The target is uridine diphosphate glucose pyrophosphatase.

Target sequence: MNFKNLKEVPFSPSIYIKPKRFTYESRGKNYTWDFIEAKDSVSVLLYHKSLESFVFVRQFRIPLWYHQNNDETYKENANMGYTIELCSGLVDKNLSLEEIAREECVEELGFLPKELEKIGDYYTGFGSGVSKQSFYYAEVDEEDKIAQGGGVDGEQIEAVYVKVCEYESFIKEQIRTPLLDFAYLWFMKHHFKMR

Starting nanobody, with both chains numbered sequentially: EVQLVESGGGLVQPGGSLTLSCAASGSISSRATVAWYRQAPGKKRELVAGILSNGNLDYADSVKGRFTISRDNAKNSVYLQMNSLRAEDTAVYYCAVFSYSDTVYSHWGQGTLVTVSS

Structure prediction before any mutation:
């Protein structure tokens, strides 16, 4: 990981972080609840058929780096600040969820999936910023690669191919949310076939 | 249904330049990805250059700095400017348009031959 001039500056109003405060009365008492207005997202578990591999995103996340930098028990290594994630995009355009899913797969991984299977809708962040995450599954092969991938304009996005049979050993050393492991287990239940 | 017709291929000497054009029979969505591919004899079709749905440009490493993709939405056309041509650029070049929102989301032209030889 290579920084130049990383520094914390005073926070001021942002178009990215929209804090909210609600007050309300319940049973004669007054309460305050602070949270961040979050955007919904779409995520895709992408499976490359010929390679028998998932195609994940490895991405640098400053909030993760900050958390690790402040953790006295964390052993610095080449993965500091990096996550393994599903290909994902924010619902911040007037597009269908499937259009967003396809667009993000092309931008991040270079593949245009033709068929998308809905895995489900899930919520995160109940205490501090609720986000609905819509999960899709897609199968691709090399002929579906229409772009290089790697994200846009200074994004540090890397495609990571992980064979299905190697997932569990690969993931042991990776920072991820439970949703990645959920997607893997969903695949193993619904699509994995012994060879 | 959109039809794509390539033109501008031909014989050119090494170091030369050529402009390929791709005319669409109808409107191409500004959100569609447009791309040029090529296929040399005995090789797999490979991406050459693309304009993604967000406007970002995507080039194969082998053509970076030599080729430039562009599009003119008013003319429903896609272009590939090829400079500093090399023998290994010899191939049939295909125009493609990819839509993310319909059931037929890839449209391909018939191809135009580019031959680079002395």
């Amino acid at each position: 990981m290579n920084f130049k001039n990383l520094k914390e500056v005073p926070f001021s109003p942002s178009i990215y972080i929209k804090p909210k405060r609600f007050t309300y009365e319940s049973r004669g008492k007054n309460y305050t609840w602070d949270f961040i207005e979050a955007k919904d997202s779409v995520s895709v578990l992408l499976y490359h058929k010929s390679l028998e591999s998932f195609v994940f995103v490895r991405q640098f996340r400053i909030p993760l780096w900050y958390h690790q930098n402040n953790d006295e028990t964390y052993k610095e290594n080449a993965n500091m600040g990096y996550t393994i994630e599903l290909c994902s995009g924010l619902v911040d355009k007037n597009l269908s969820l499937e259009e967003i899913a396809r667009e993000e797969c092309v931008e991040e991984l270079g593949f245009l999936p033709k068929e998308l299977e809905k895995i489900g809708d899930y919520y995160t962040g109940f205490g501090s910023g609720v986000s609905k995450q819509s999960f899709y599954y897609a199968e691709v092969d090399e002929e579906d690669k229409i772009a290089q991938g790697g994200g846009v304009d200074g994004e540090q996005i890397e495609a990571v191919y992980v064979k299905v049979c190697e997932y569990e050993s690969f993931i042991k050393e990776q920072i991820r949310t439970p949703l990645l492991d959920f997607a893997y287990l969903w695949f193993m239940k619904h699509h994995f076939k012994m060879r | 249904e959109v039809q794509l017709v390539e033109s501008g291929g031909g014989l050119v000497q090494p170091g030369g330049s050529l402009t390929l054009s791709c005319a669409a029979s109808g409107s191409i969505s500004s959100r569609a990805t447009v791309a040029w591919y090529r296929q040399a004899p005995g090789k797999k079709r490979e991406l050459v250059a693309g304009i993604l749905s967000n406007g970002n440009l995507d080039y194969a490493d082998s053509v970076k700095g030599r080729f430039t993709i562009s599009r003119d939405n008013a003319k429903n056309s896609v272009y590939l400017q090829m400079n500093s041509l090399r023998a290994e650029d010899t191939a049939v070049y295909y125009c493609a348009v990819f839509s993310y929102s319909d059931t037929v989301y890839s449209h391909w032209g018939q191809g135009t031959l580019v031959t680079v030889s002395s």

All structures and binding outcomes here were computed, and none was measured.

## Variant 1: Y59Q

Consider Y59Q in the binder's CDR2, where the tyrosine's backbone hydrogen-bonded to target Q148. Relative to the starting design, predicted affinity was lowered. The variant could not be placed reliably on the target. Glutamine offers the same backbone groups, so the ring may have mattered for supporting this stretch of the nanobody.

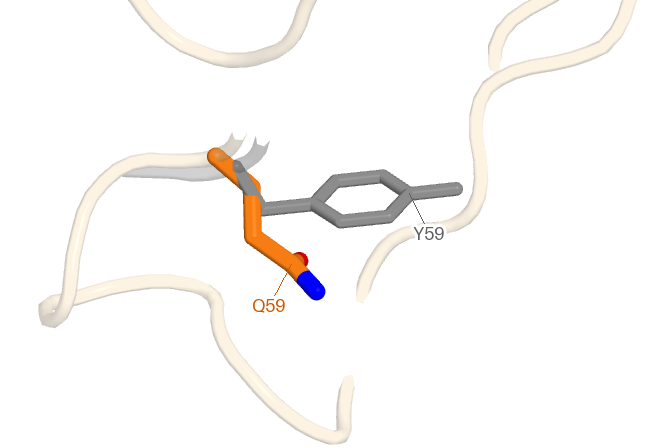
Y59Q, with the old side chain gray and the new one orange; target residues, blue in these close-ups, are too distant to appear here. Only one of the repeated predictions is pictured each time, with dashes for its possible hydrogen bonds; some don't hold up in repeat predictions, and the text doesn't count them.

## Variant 2: Y59F and S99R

Y59F removed the hydroxyl from the same Q148-bonded residue, while S99R replaced a CDR3 serine that grazed target L112. Against the target, the pair made for a worse predicted binder. No dependable binding mode emerged, and neither substitution could be blamed individually.

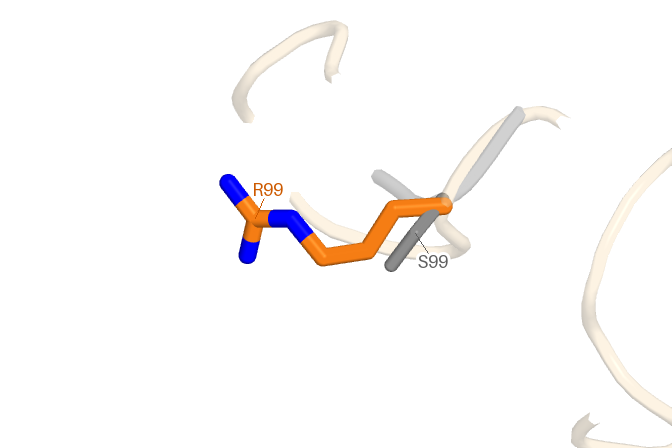
S99R, overlaid on the earlier design's pose, with no target residue near enough to draw.

## Variant 3: Y105V

Y105V shortened a CDR3 side chain with no consistent target contact. In silico, this variant's affinity declined relative to the starting design. Its placement was uncertain, and direct contacts did not explain the loss. Perhaps the tyrosine helped shape the loop.

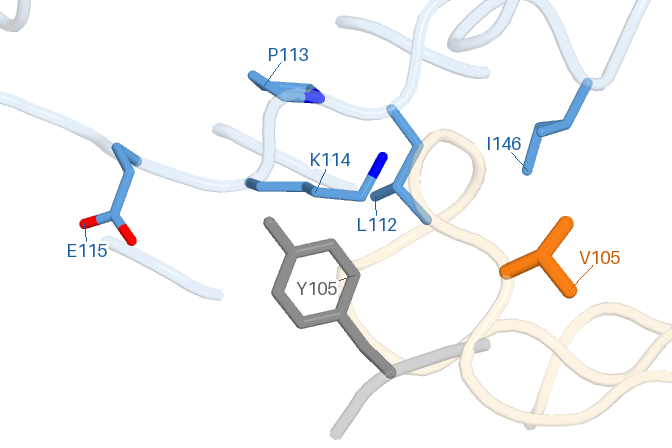
Y105V on the earlier pose, beside target L112, P113, K114, E115 and I146.

## Variant 4: Y100T

Y100T replaced a CDR3 ring that lay against target R102, E103, V106 and L112. The substitution disfavored predicted binding, leaving the starting design as the current lead. The modelled complex was unreliable, but threonine was probably too short to cover the nonpolar surface reached by the ring.

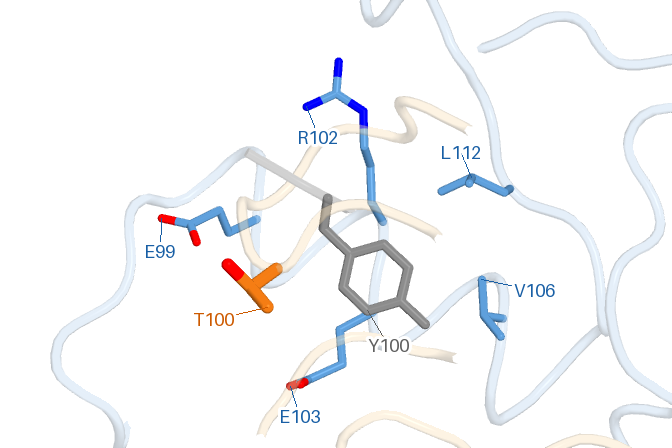
Y100T on the earlier pose, with target E99, R102, E103, V106 and L112.

## Variant 5: N56R

Next came N56R, at a CDR2 asparagine resting on target V152. Relative to the current lead, predicted affinity was raised greatly, and the substitution was carried forward. The arginine only brushed target E107, G149 and V152. Elsewhere, binder R31 no longer sat near the like charge of target K93, and binder Y37 lost its hydrogen bond to the target I146 backbone. Reduced repulsion may have helped, although these contacts hardly explained so large a gain.

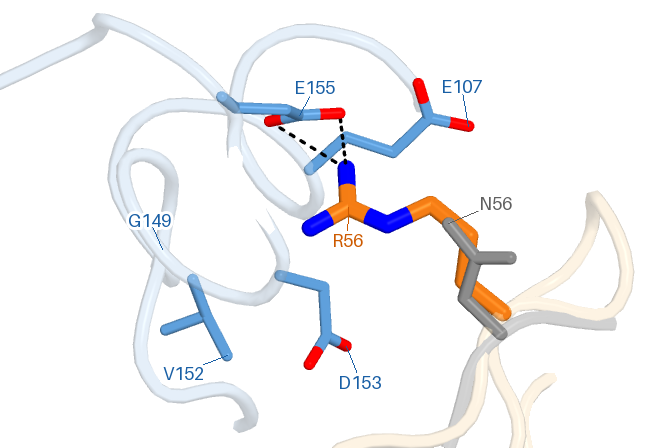
N56R among target E107, G149, V152, D153 and E155.

## Variant 6: R56T

R56T exchanged that lightly engaged arginine for a small, neutral residue. Against the target, it made for an essentially unchanged binder in the prediction, and the lead kept R56. Threonine settled against target V152, while binder N54 lost its hydrogen bond to target E107. The preceding gain therefore seemed not to require a positive charge here.

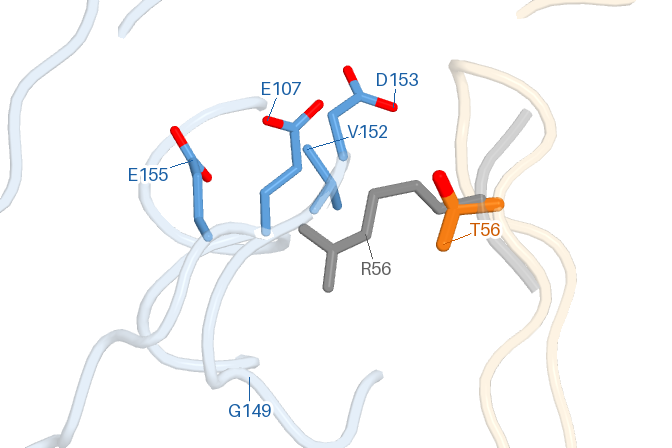
R56T near target E107, G149, V152, D153 and E155.

## Variant 7: S53V

S53V removed a CDR2 hydroxyl that hydrogen-bonded to target E103. The variant's computed affinity improved over the current lead, which it replaced. Valine made only glancing contact with E103, so the benefit may have been indirect, with the branched side chain steadying CDR2.

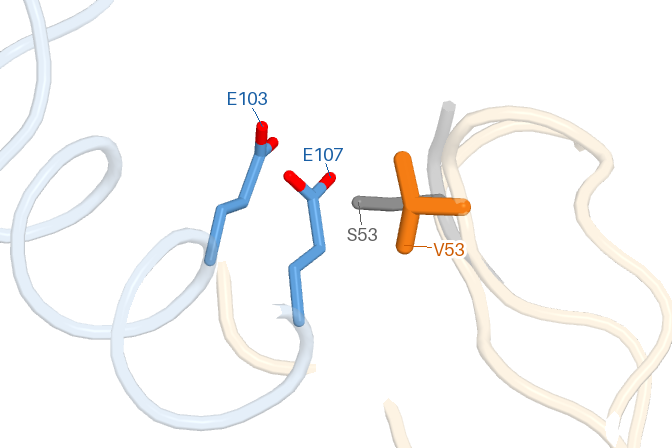
S53V beside target E103 and E107.

## Variant 8: R56K and Y59P

R56K and Y59P were made together in CDR2. In the current lead, R56 now hydrogen-bonded to the backbone of target E107 and G150, while Y59 skimmed target Q148. The pair strongly disfavored modelled binding and gave no trustworthy complex. Lysine cannot reproduce arginine's spread of hydrogen bonds, and proline restricts the backbone; either could have contributed.

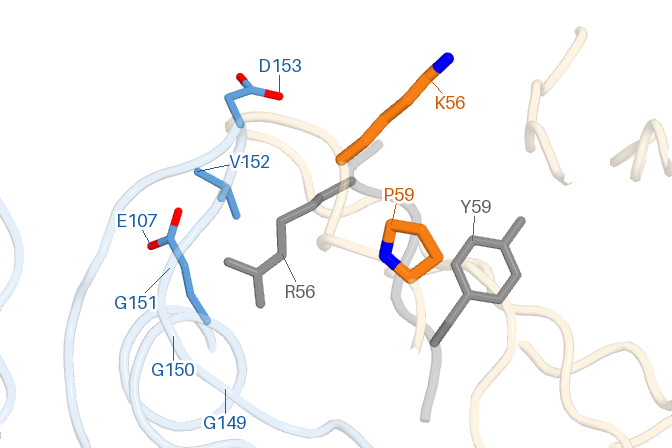
R56K and Y59P, with target E107 and G149 through D153.

## Variant 9: R56S and S101G

Take R56S, which removed the same backbone-binding arginine, together with S101G, at a CDR3 serine lightly touching target S96, E99 and R102. Predicted affinity was neither appreciably raised nor lowered, and the lead stood. S56 grazed target V152 and D153, and G101 grazed target E99 and R102. Target E107 also lost its packing with binder L52 and its hydrogen bond with binder N54. The contacts left unclear why these losses cost so little.

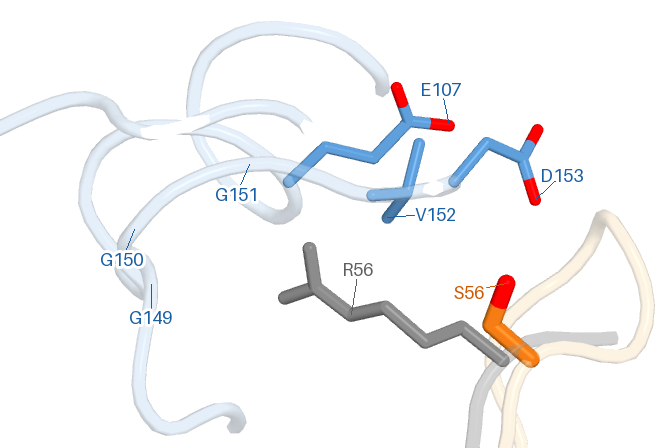
R56S, with target E107 and G149 through D153.

## Variant 10: Y100R and V104Y

Y100R and V104Y altered two CDR3 packing residues: Y100 covered target R102, E103, V106 and L112, and V104 met target R102, L112 and K114. Together they made for a far worse predicted binder, with no well-defined placement. Arginine may have been repelled by target R102, or tyrosine may have overfilled the valine's space.

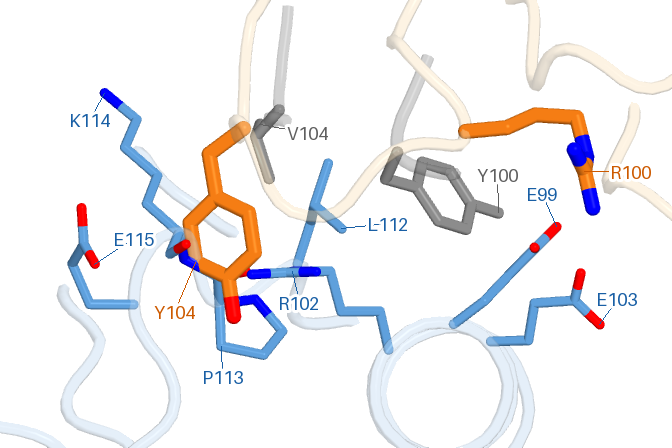
Y100R and V104Y on the earlier pose, with target E99, R102, E103 and L112 through E115.

## Variant 11: N54M and F98E

N54M replaced a CDR2 amide that both leaned on and hydrogen-bonded to target E107, and F98E replaced a CDR3 ring seated on target L112 and I146. In silico, affinity declined steeply relative to the current lead, and no convincing complex formed. Methionine cannot donate that hydrogen bond, and a carboxylate is costly to bury against aliphatic side chains, so both were plausible causes.

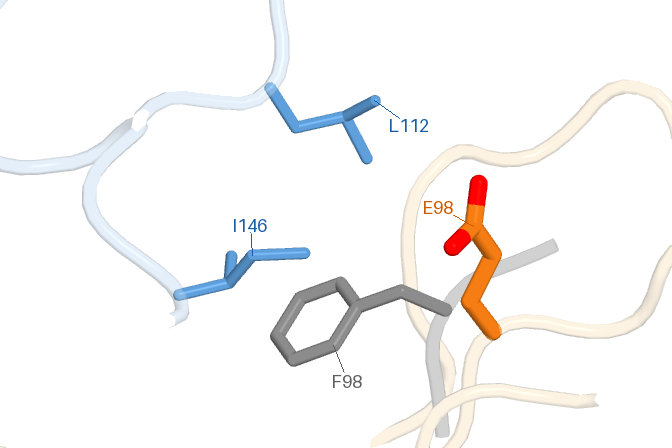
F98E on the earlier pose, beside target L112 and I146.

## Variant 12: F98R and S101R

F98R changed the same ring on target L112 and I146, while S101R changed the serine skirting target S96, E99 and R102. These CDR3 substitutions heavily disfavored predicted binding, and the binder's position was unresolved. Both charged replacements of F98 had now fared badly, consistent with a need for hydrophobic packing, though neither was tested alone.

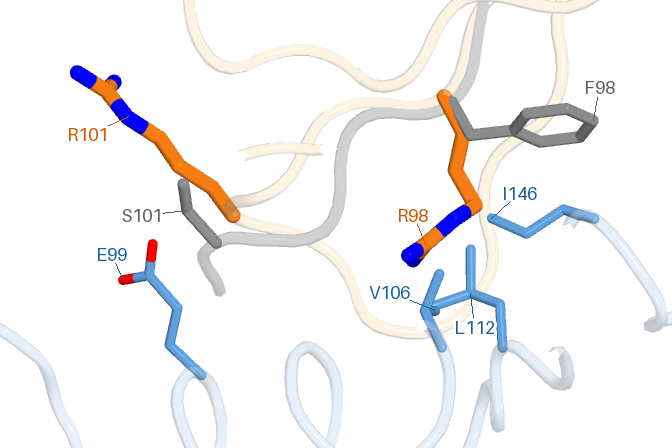
F98R and S101R on the earlier pose, with target E99, V106, L112 and I146.

## Variant 13: S99T and S106E

Consider S99T and S106E, at two CDR3 serines lacking persistent target contacts in the current lead. Predicted affinity was raised, and both were carried forward. Binder E106 formed a salt bridge with target K114, while T99 still had no steady partner. Binder R56 also gained a hydrogen bond to the target G149 backbone. The new charge pair was the likeliest explanation, but its effect was not separated from that of S99T.

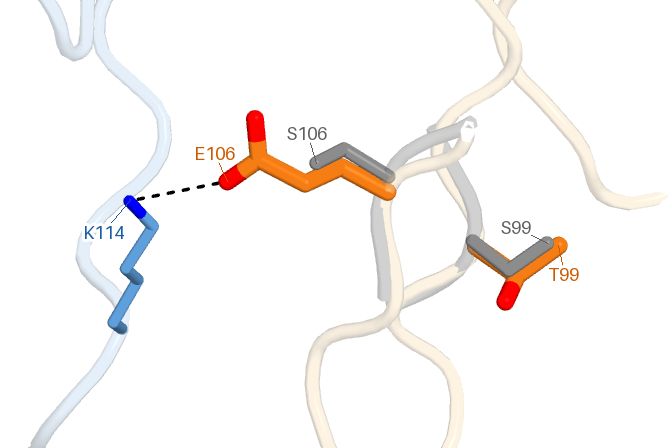
S99T and S106E, with target K114.

## Variant 14: S101H

S101H enlarged a CDR3 serine that now rested against target E99. It made for a much worse binder in the prediction and was dropped. Histidine kept that packing and added a hydrogen bond to E99, and binder D58 gained contact with target A147, but binder R56 lost its bond to the target E107 backbone. The larger residue may have shifted the overall fit, though the contacts did not account for the size of the decline.

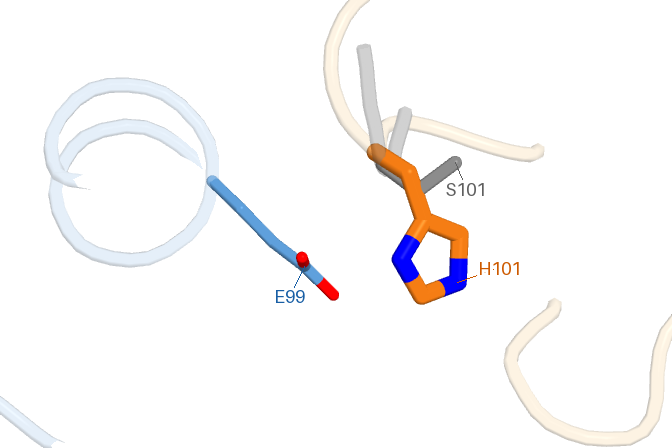
S101H beside target E99.

## Variant 15: V53A and R56S

V53A trimmed the CDR2 valine brushing target E103, and R56S removed the arginine bonded to the backbone of target E107, G149 and G151. Computed affinity fell far below that of the current lead. A53 lay against target E103 and S56 against target V152, while target A147 traded contact with binder L52 for binder D58. Since R56S had been tolerated alongside S101G, the loss might have reflected V53A, the combination, or a greater reliance on arginine in this lead.

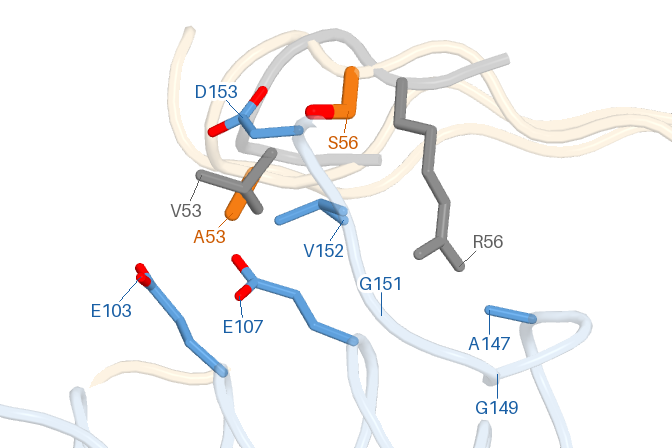
V53A and R56S, with target E103, E107, A147, G149, G151, V152 and D153.

## The final design and what the target wants

The best design was variant 13, carrying S53V, N56R, S99T and S106E. It was predicted to bind far better than the start, through a confidently modelled interface.

Final sequence: EVQLVESGGGLVQPGGSLTLSCAASGSISSRATVAWYRQAPGKKRELVAGILVNGRLDYADSVKGRFTISRDNAKNSVYLQMNSLRAEDTAVYYCAVFTYSDTVYEHWGQGTLVTVSS

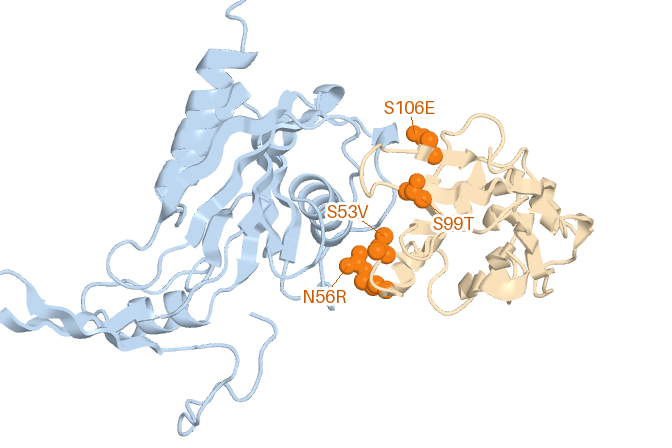
The final complex, with the target pale blue, the binder pale orange and the side chains that differ from the start as orange spheres.

The predictions favored an aromatic and aliphatic core in CDR3: F98 on target L112 and I146, Y100 across target R102, E103, V106 and L112, and a compact V104 alongside. Binder T33, L47 and L52 extended the packing over target I146, A147 and V106. Complementary charges flanked this core, with binder R31 meeting target E99 and E103, and binder E106 meeting target K114.

In CDR2, the favored arrangement had valine at 53, the N54 amide bonded to target E107, and R56 and D58 engaging the backbone of the target loop from Q148 to G151. Framework Y37 bonded to the target K145 backbone. Position 56 allowed some latitude, since threonine matched arginine in an earlier lead.

The predictions argued against threonine at binder position 100, histidine in place of the small residue at 101 and, from paired substitutions only, charge at 98 or 100. They also favored keeping Y59 and Y105, whose rings may have supported the binding loops despite having little contact with the target.